The target, a flavoprotein from Bacillota: MDLLDISPCTGCSLSKLADGATDTSVLMMAKELYRNNKPVIIGIATNDGLGISAKSIGILLSTKNTYFIPFGHDNPIDKPNSLVAKFELTVPAVIEALKNQQIQPVLEKY

The starting antibody Fv: VH: EVQLVESGGGLIQPGGSLRLSCAASGFTVSDFNMSWVRQAPGKGLEWVSVILSSGSIDYADSVKGRFTISRDNSKNTLYLQMSSLRAEDTAVYYCARLVKYTFLYWGQGTMVTVSS VL: DIQMTQSPFTLSASVGDRVTITCRASQSVGNYLNWYQQKPGKAPKLLIYAANWLWSGVPSRFSGSESGTDFTLTISSLQPEDFATYYCQQSYSLPPTFGQGTKVEIK

Predicted structure:
Amino acid sequence: MDLLDISPCTGCSLSKLADGATDTSVLMMAKELYRNNKPVIIGIATNDGLGISAKSIGILLSTKNTYFIPFGHDNPIDKPNSLVAKFELTVPAVIEALKNQQIQPVLEKY
Amino acid sequence: EVQLVESGGGLIQPGGSLRLSCAASGFTVSDFNMSWVRQAPGKGLEWVSVILSSGSIDYADSVKGRFTISRDNSKNTLYLQMSSLRAEDTAVYYCARLVKYTFLYWGQGTMVTVSS
Amino acid sequence: DIQMTQSPFTLSASVGDRVTITCRASQSVGNYLNWYQQKPGKAPKLLIYAANWLWSGVPSRFSGSESGTDFTLTISSLQPEDFATYYCQQSYSLPPTFGQGTKVEIK
């Protein structure tokens, strides 16, 4: 397996991935990729990205072979903790991840 | 280095069958979305079929029921089994490696001519 | 199915000219629009993906832009090696569909 794209990646999935859980087939595939220094791509979609899930995102941002589709606020007024990937950047993000590079900027302006 | 080499083209009569092969090197065929695209002489590009890394398959309406895409991981090879061939199937057939539905790498093509 | 309409079908230009090729999608495809170059007797090659991202090794004189469902490929200063046919392709949904092509002829 040369890559895995986890999109959308919810707060539950972020937490399990950050903790190294393998209780789903997707999480088991991610563990296998990490063992083999292969890219795992994450497209964030969570209402708690700047809340409860912020810890998990921080861990994953510092995790080797983990690459994010650029993301930012969904609605900073009505949903201040919500983060969502700019999914139209999925193909560019995957191409950069296959080169072991994080597409930049990873934080998108609202 | 990614390489894709098609083979198996040739002259065939209408109603006949032919199997195209696409030998892949530099990557594992089952890890990527793979596709066949054809181009009739002097015409544009027409998508034929895709096999996703997940194993899901889809076909253009014009070939559905007549063509079968498959892969053999032990040979790192993509196939297109064509049957009930028609004159309008005459084309150069390319295999390609995709990210989602973007065609990143292409083979050089193999010519299929369907003629009486 | 999403139809991709390219214009012009053929254009002639001199070395050094700015060349613009347009592609219109029959419905919104977001930025899921690619451009390919094909020289006679050769396979297509990816030039631009996601509307305006240059593929590896593609010269910077190539660029892409979008406005709604209208997409543009621009060659800022045409070179002799740019004689080719150019195709747009939407990657938004199955079936992936191509424009009919634009042949660029060098005077």
């Amino acid at each position: 397996m040369d890559l895995l794209d986890i999109s959308p990646c919810t707060g539950c999935s972020l937490s399990k991935l950050a903790d190294g859980a393998t209780d789903t087939s997707v999480l088991m595939m991610a563990k296998e990729l990490y063992r083999n220094n292969k890219p795992v791509i994450i497209g964030i979609a969570t209402n708690d990205g700047l809340g409860i899930s912020a810890k998990s995102i921080g861990i994953l941002l510092s995790t080797k072979n983990t690459y994010f589709i650029p993301f930012g606020h969904d609605n900073p007024i009505d949903k201040p903790n919500s983060l969502v990937a700019k999914f139209e950047l999925t193909v560019p993000a995957v191409i950069e991840a296959l080169k072991n590079q994080q597409i930049q900027p990873v934080l998108e302006k609202y | 280095e990614v390489q894709l080499v098609e083979s198996g083209g040739g002259l065939i009569q209408p109603g006949g069958s032919l199997r195209l092969s696409c030998a892949a090197s530099g990557f594992t065929v089952s890890d990527f979305n793979m596709s066949w695209v054809r181009q009739a002489p002097g015409k544009g590009l027409e998508w034929v079929s895709v096999i996703l890394s997940s194993g899901s398959i889809d076909y253009a309406d014009s070939v559905k029921g007549r063509f079968t895409i498959s892969r053999d991981n032990s040979k790192n090879t993509l196939y297109l089994q064509m049957s009930s061939l028609r004159a309008e199937d005459t084309a150069v057939y390319y295999c390609a490696r995709l990210v989602k539905y973007t065609f990143l790498y292409w083979g050089q093509g193999t010519m299929v001519t369907v003629s009486s | 199915d999403i139809q991709m309409t390219q214009s012009p079908f053929t254009l002639s230009a001199s070395v050094g000219d700015r060349v613009t090729i347009t592609c219109r999608a029959s419905q919104s495809v977001g930025n899921y629009l690619n451009w390919y170059q094909q020289k006679p007797g050769k396979a297509p090659k990816l030039l631009i993906y996601a509307a305006n991202w240059l593929w590896s090794g593609v010269p910077s004189r190539f660029s892409g832009s979008e406005s709604g469902t209208d997409f543009t490929l621009t060659i800022s200063s045409l070179q002799p090696e740019d004689f080719a046919t150019y195709y747009c392709q939407q990657s938004y949904s199955l079936p992936p569909t191509f424009g009919q092509g634009t042949k660029v002829e060098i005077k």

The site is a helical stretch of the target that presents Val91, Pro92, Val94 and Ile95, bordered by loops carrying the acidic Asp2 and Glu88. Antibody residues take the prefix H: (heavy) or L: (light), target residues take none, and numbering is sequential along each chain. Every structure and change in binding here comes from computation, not experiment.

## Step 1

What do H:V99I in CDR-H3 and L:N31L in CDR-L1 do together? Predicted binding is improved, and this variant becomes the current lead. H:Ile99 meets Val91 and Val94 as valine did, while L:Leu31 stays against Glu88 but gives up asparagine's hydrogen bond to its backbone. H:Thr102 also reaches Val91. Extra nonpolar surface may be the benefit, though neither mutation is tested alone.

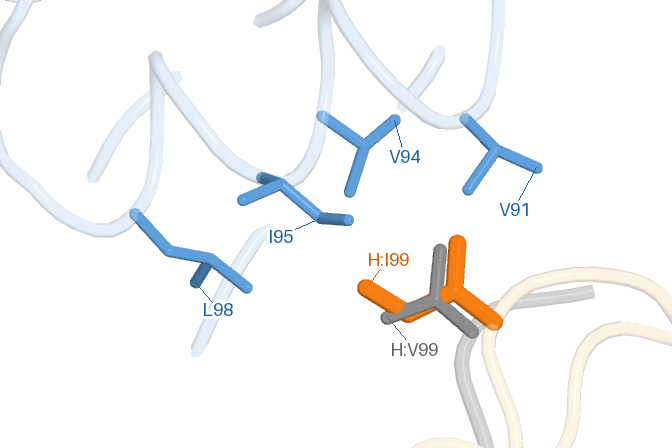
H:V99I, with the old side chain gray, the new one orange, and target Val91, Val94 and Ile95 blue. Dashes in these pictures mark polar contacts in a single prediction; a bond that most other predictions lack is treated as absent in the text.

## Step 2

What if the same positions take H:I99F and L:L31G? Predicted binding is sharply reduced, so the current lead stays. No reliable pose emerges. The ring may be too bulky beside Val91 and Val94, and glycine has no side chain to offer Glu88.

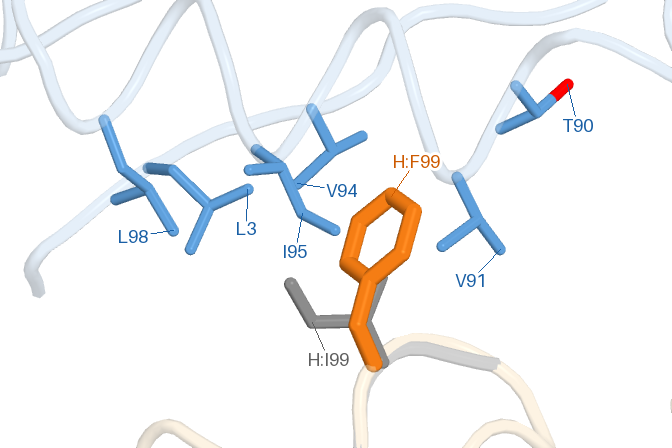
H:I99F laid onto the earlier pose, near Val91, Val94 and Leu98.

## Step 3

How does H:I99P fare alongside L:L31G? The pair is predicted to be very harmful and is dropped. The antibody again cannot be placed confidently. Proline could distort CDR-H3, but the glycine shared with step 2 might explain both results.

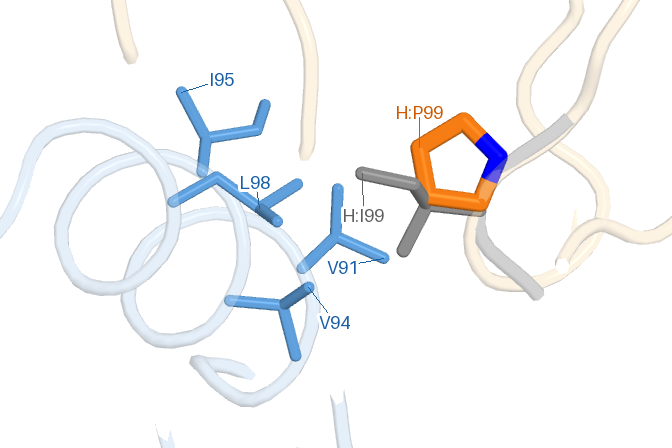
H:I99P laid onto the earlier pose, near Val91 and Val94.

## Step 4

What follows from H:F32Y in CDR-H1 and the charge reversal H:K100E in CDR-H3? The modelled interaction gets stronger, and both are kept. Where phenylalanine touched Leu3, H:Tyr32 rests against Asp2 and hydrogen-bonds to it, a natural role for its added hydroxyl. H:Glu100 keeps lysine's contact with Val91 and adds Thr90. Either change could account for the gain.

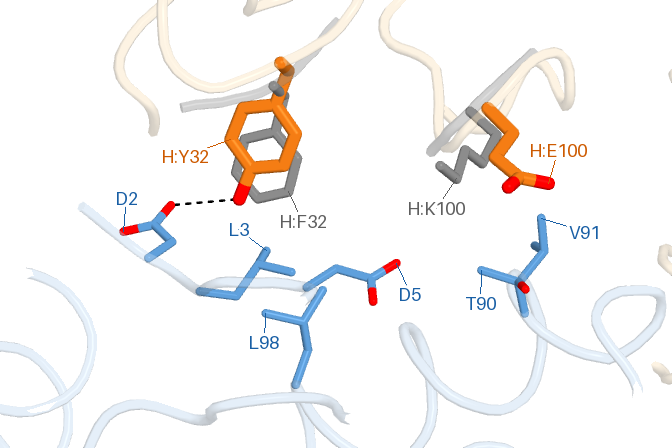
H:K100E and H:F32Y, with Asp2, Leu3, Thr90 and Val91.

## Step 5

What about H:E100L with the framework mutation L:Y49M? Predicted binding is greatly reduced, and neither is adopted. In the current lead, H:Glu100 touches Thr90 and Val91, while L:Tyr49 spans Val91, Pro92 and Ile95. The variant has no trustworthy pose, so contacts cannot explain the loss.

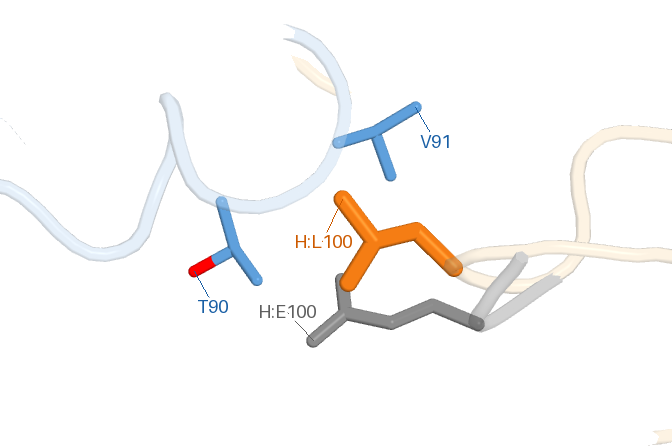
H:E100L laid onto the earlier pose, beside Thr90 and Val91.

## Step 6

How does the interface respond to H:Y32R and L:Y49G? The modelled interaction gets weaker, and the current lead stands. H:Arg32 forms a salt bridge with Asp2 and a hydrogen bond to the Leu3 backbone, but L:Gly49 only grazes Val91. The pose shifts, and H:Ile99 leaves Val91 and Val94. The new polar contacts apparently cannot repay the lost hydrophobic packing.

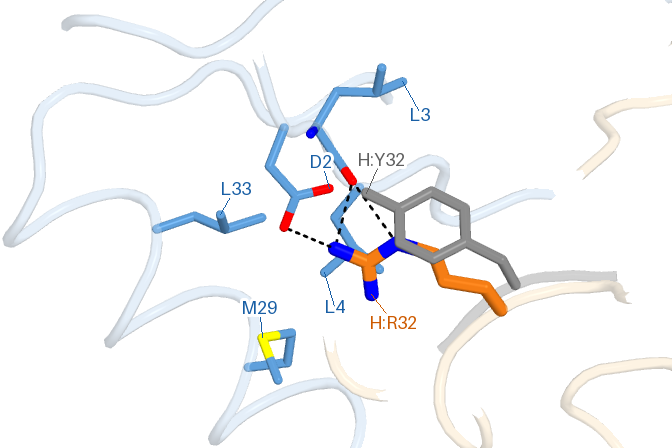
H:Y32R near Asp2 and Leu3, with the old binder laid onto the new pose.

## Step 7

What happens with L:L31V and L:Y49P? Together they are predicted to be harmful, and both are discarded. L:Val31 still meets Glu88, but L:Pro49 retains only Ile95 of tyrosine's partners, and H:Glu100 loses Val91. Reduced coverage of the helix probably outweighs a new salt bridge from H:Arg97 to Asp2.

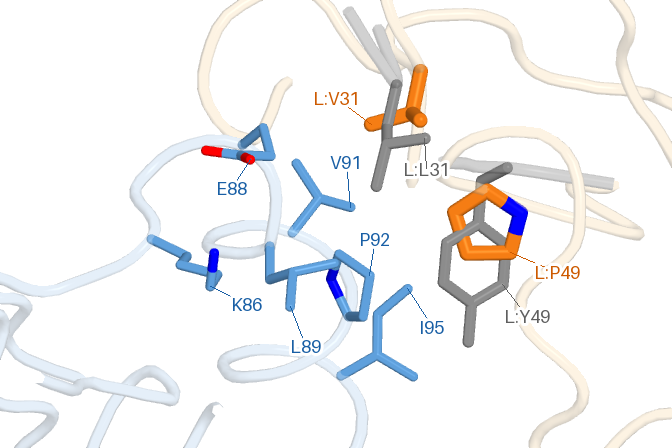
L:Y49P and L:L31V, with Glu88, Val91, Pro92 and Ile95.

## Step 8

Where do the neighbouring mutations H:D31M and H:Y32R take the design? Predicted binding is reduced, leaving the current lead in place. H:Met31 removes a negative charge near Asp2 and touches Met1, while H:Arg32 replaces tyrosine's hydrogen bond with a salt bridge. Both look favorable, so these contacts do not explain the result. Elsewhere H:Leu104 loses Ile95, which may matter more.

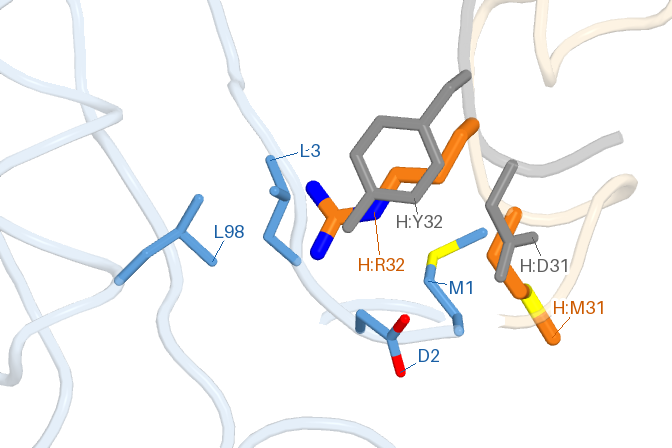
H:Y32R and H:D31M, with Met1, Asp2 and Leu3.

## Step 9

What comes of pairing L:Y49V with L:W55Y in CDR-L2? The combination is predicted to be helpful and becomes the current lead. L:Val49 lets go of Ile95 but holds Val91 and Pro92, and L:Tyr55 covers Ile95 as tryptophan did. L:Ser56 gains a hydrogen bond to Lys99. The smaller side chains may let the loop settle against the helix.

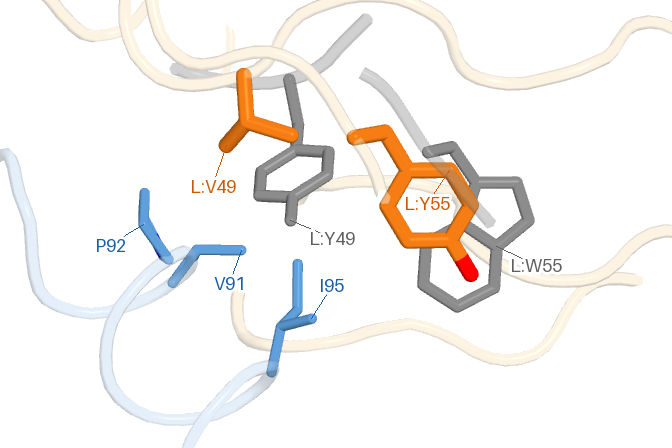
L:Y49V and L:W55Y, with Val91, Pro92 and Ile95.

## Step 10

What if H:I99V and L:V49Y restore the starting residues? The modelled interaction gets much weaker, so both reversions are rejected. H:Val99 keeps Val91 and Val94, and L:Tyr49 regains Ile95. However, L:Tyr55 loses Ile95, L:Trp53 loses Glu96, and the bond from L:Ser56 to Lys99 disappears. The bulkier L:Tyr49 may displace CDR-L2, though the shorter H:Val99 could contribute.

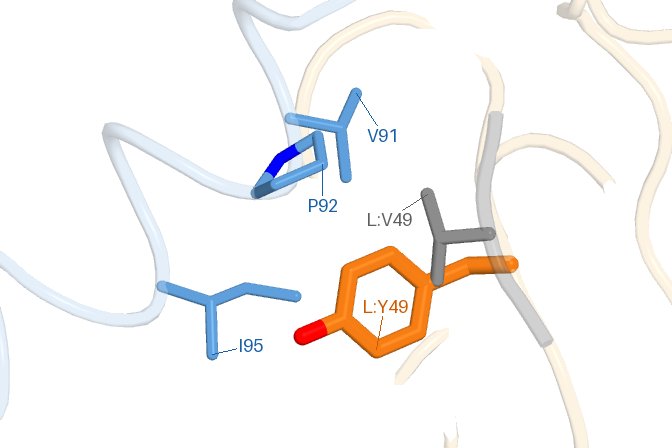
L:V49Y beside Val91, Pro92 and Ile95.

## Step 11

How do H:E100L and H:T102M, both in CDR-H3, perform? They are predicted to be strongly harmful and are not retained. Both replace polar residues touching Val91 with hydrophobic ones, but the resulting pose is too uncertain to interpret. H:Leu100 was also present in step 5, making it a suspect.

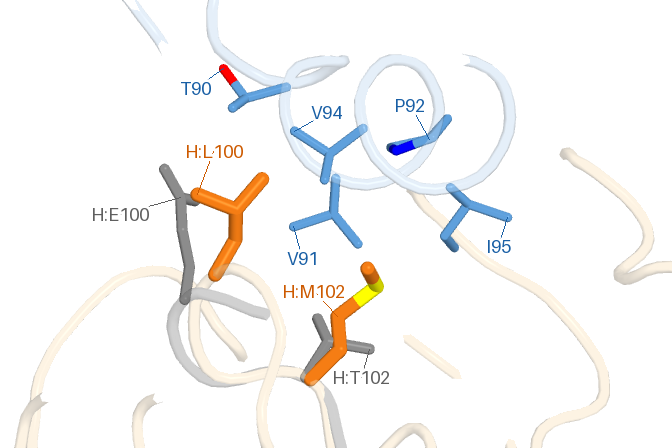
H:E100L and H:T102M laid onto the earlier pose, near Thr90 and Val91.

## Step 12

What is the effect of L:G30A and L:L31F in CDR-L1? Predicted binding is reduced, and the current lead is unchanged. L:Ala30, like glycine, hardly reaches Glu88. L:Phe31 lies against Glu88 without leucine's backbone hydrogen bond, although L:Tyr32 gains a bond to that residue's backbone. This exchange leaves the cause unclear.

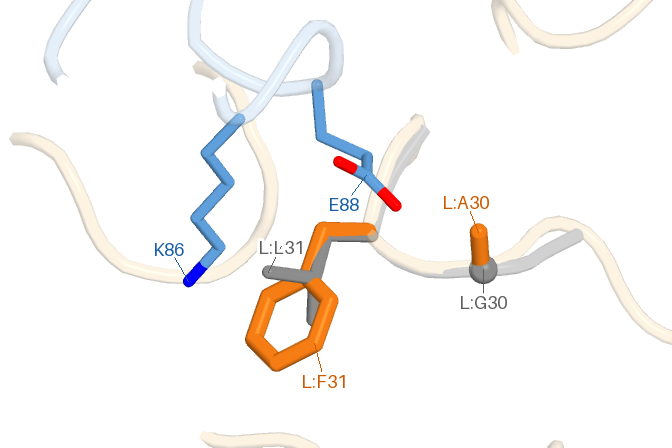
L:L31F and L:G30A, with Lys86 and Glu88.

## Step 13

How do the reversions H:Y32F and L:L31N turn out? The modelled interaction gets weaker, and neither is carried forward. H:Phe32 touches Asp2, Leu3 and Leu98 but has no hydroxyl for bonding to Asp2. L:Asn31 still meets Glu88 without the backbone hydrogen bond, and L:Ala50 loses Pro92. These losses plausibly outweigh a new backbone bond from H:Thr28 to Asp2.

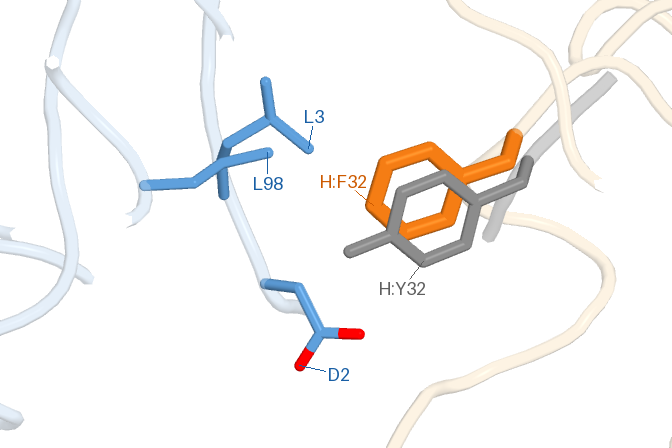
H:Y32F among Asp2, Leu3 and Leu98.

## Step 14

What results from H:E100Y with L:W53N in CDR-L2? Predicted binding is severely reduced, so the pair is set aside. H:Tyr100 keeps Thr90 and Val91 and adds a hydrogen bond to Asp5. Where tryptophan covered Pro92, Glu96 and Ile103, L:Asn53 reaches only Pro92. Losing that broad ring is a likely cost, though removing the glutamate may be too.

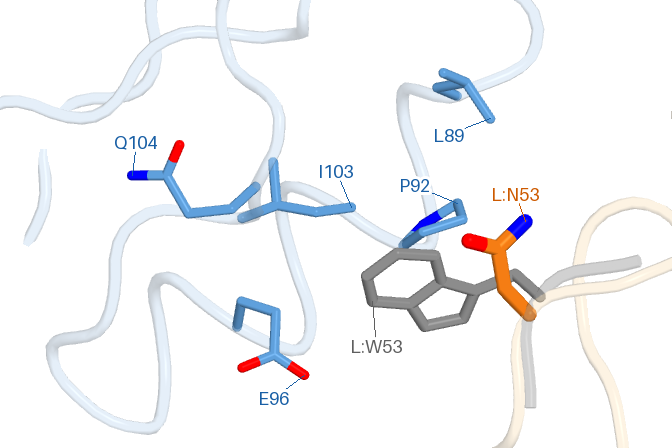
L:W53N near Pro92, Glu96 and Ile103.

## Step 15

What do H:E100F and L:Y55W bring? The modelled interaction gets far weaker, and the current lead holds. H:Phe100 still contacts Thr90 and Val91, and L:Trp55 still contacts Ile95, but L:Ser56 loses its bond to Lys99. Tryptophan may nudge the loop, yet the contacts hardly explain so large a drop.

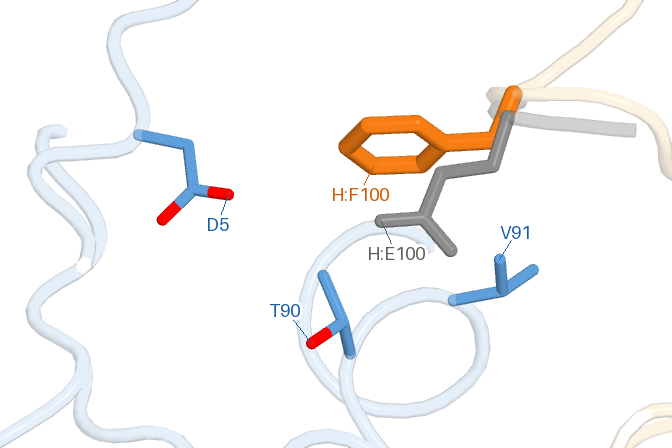
H:E100F near Asp5, Thr90 and Val91.

## The resulting design

The best design comes from step 9 and carries H:F32Y, H:V99I, H:K100E, L:N31L, L:Y49V and L:W55Y. Its predicted binding is greatly improved over the start, and its interface is modelled with confidence.

Its sequence: VH: EVQLVESGGGLIQPGGSLRLSCAASGFTVSDYNMSWVRQAPGKGLEWVSVILSSGSIDYADSVKGRFTISRDNSKNTLYLQMSSLRAEDTAVYYCARLIEYTFLYWGQGTMVTVSS VL: DIQMTQSPFTLSASVGDRVTITCRASQSVGLYLNWYQQKPGKAPKLLIVAANWLYSGVPSRFSGSESGTDFTLTISSLQPEDFATYYCQQSYSLPPTFGQGTKVEIK

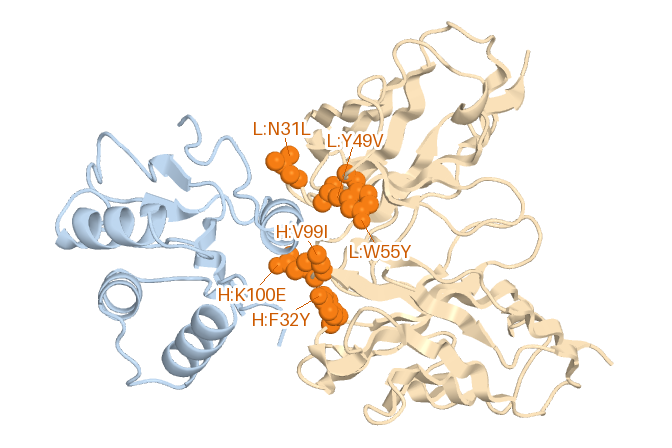
The final complex, with the target pale blue, the binder pale orange and side chains that differ from the start as orange spheres.

The predictions favor well-fitted hydrophobic coverage of the helix. That means branched side chains at H:Ile99 and L:Val49 for Val91, Pro92 and Val94, H:Leu104 and L:Tyr55 on Ile95, and the broad ring of L:Trp53 across Pro92, Glu96 and Ile103. Around this core, they favor hydroxyls at H:Tyr32 for Asp2 and L:Ser56 for Lys99, along with L:Leu31 beside Glu88 and H:Glu100 beside Thr90.

They disfavor phenylalanine or proline in place of H:Ile99, leucine or aromatics in place of H:Glu100, and gaining salt bridges to Asp2 at the expense of helix contacts. Because the mutations came in pairs, each single-position preference remains an inference.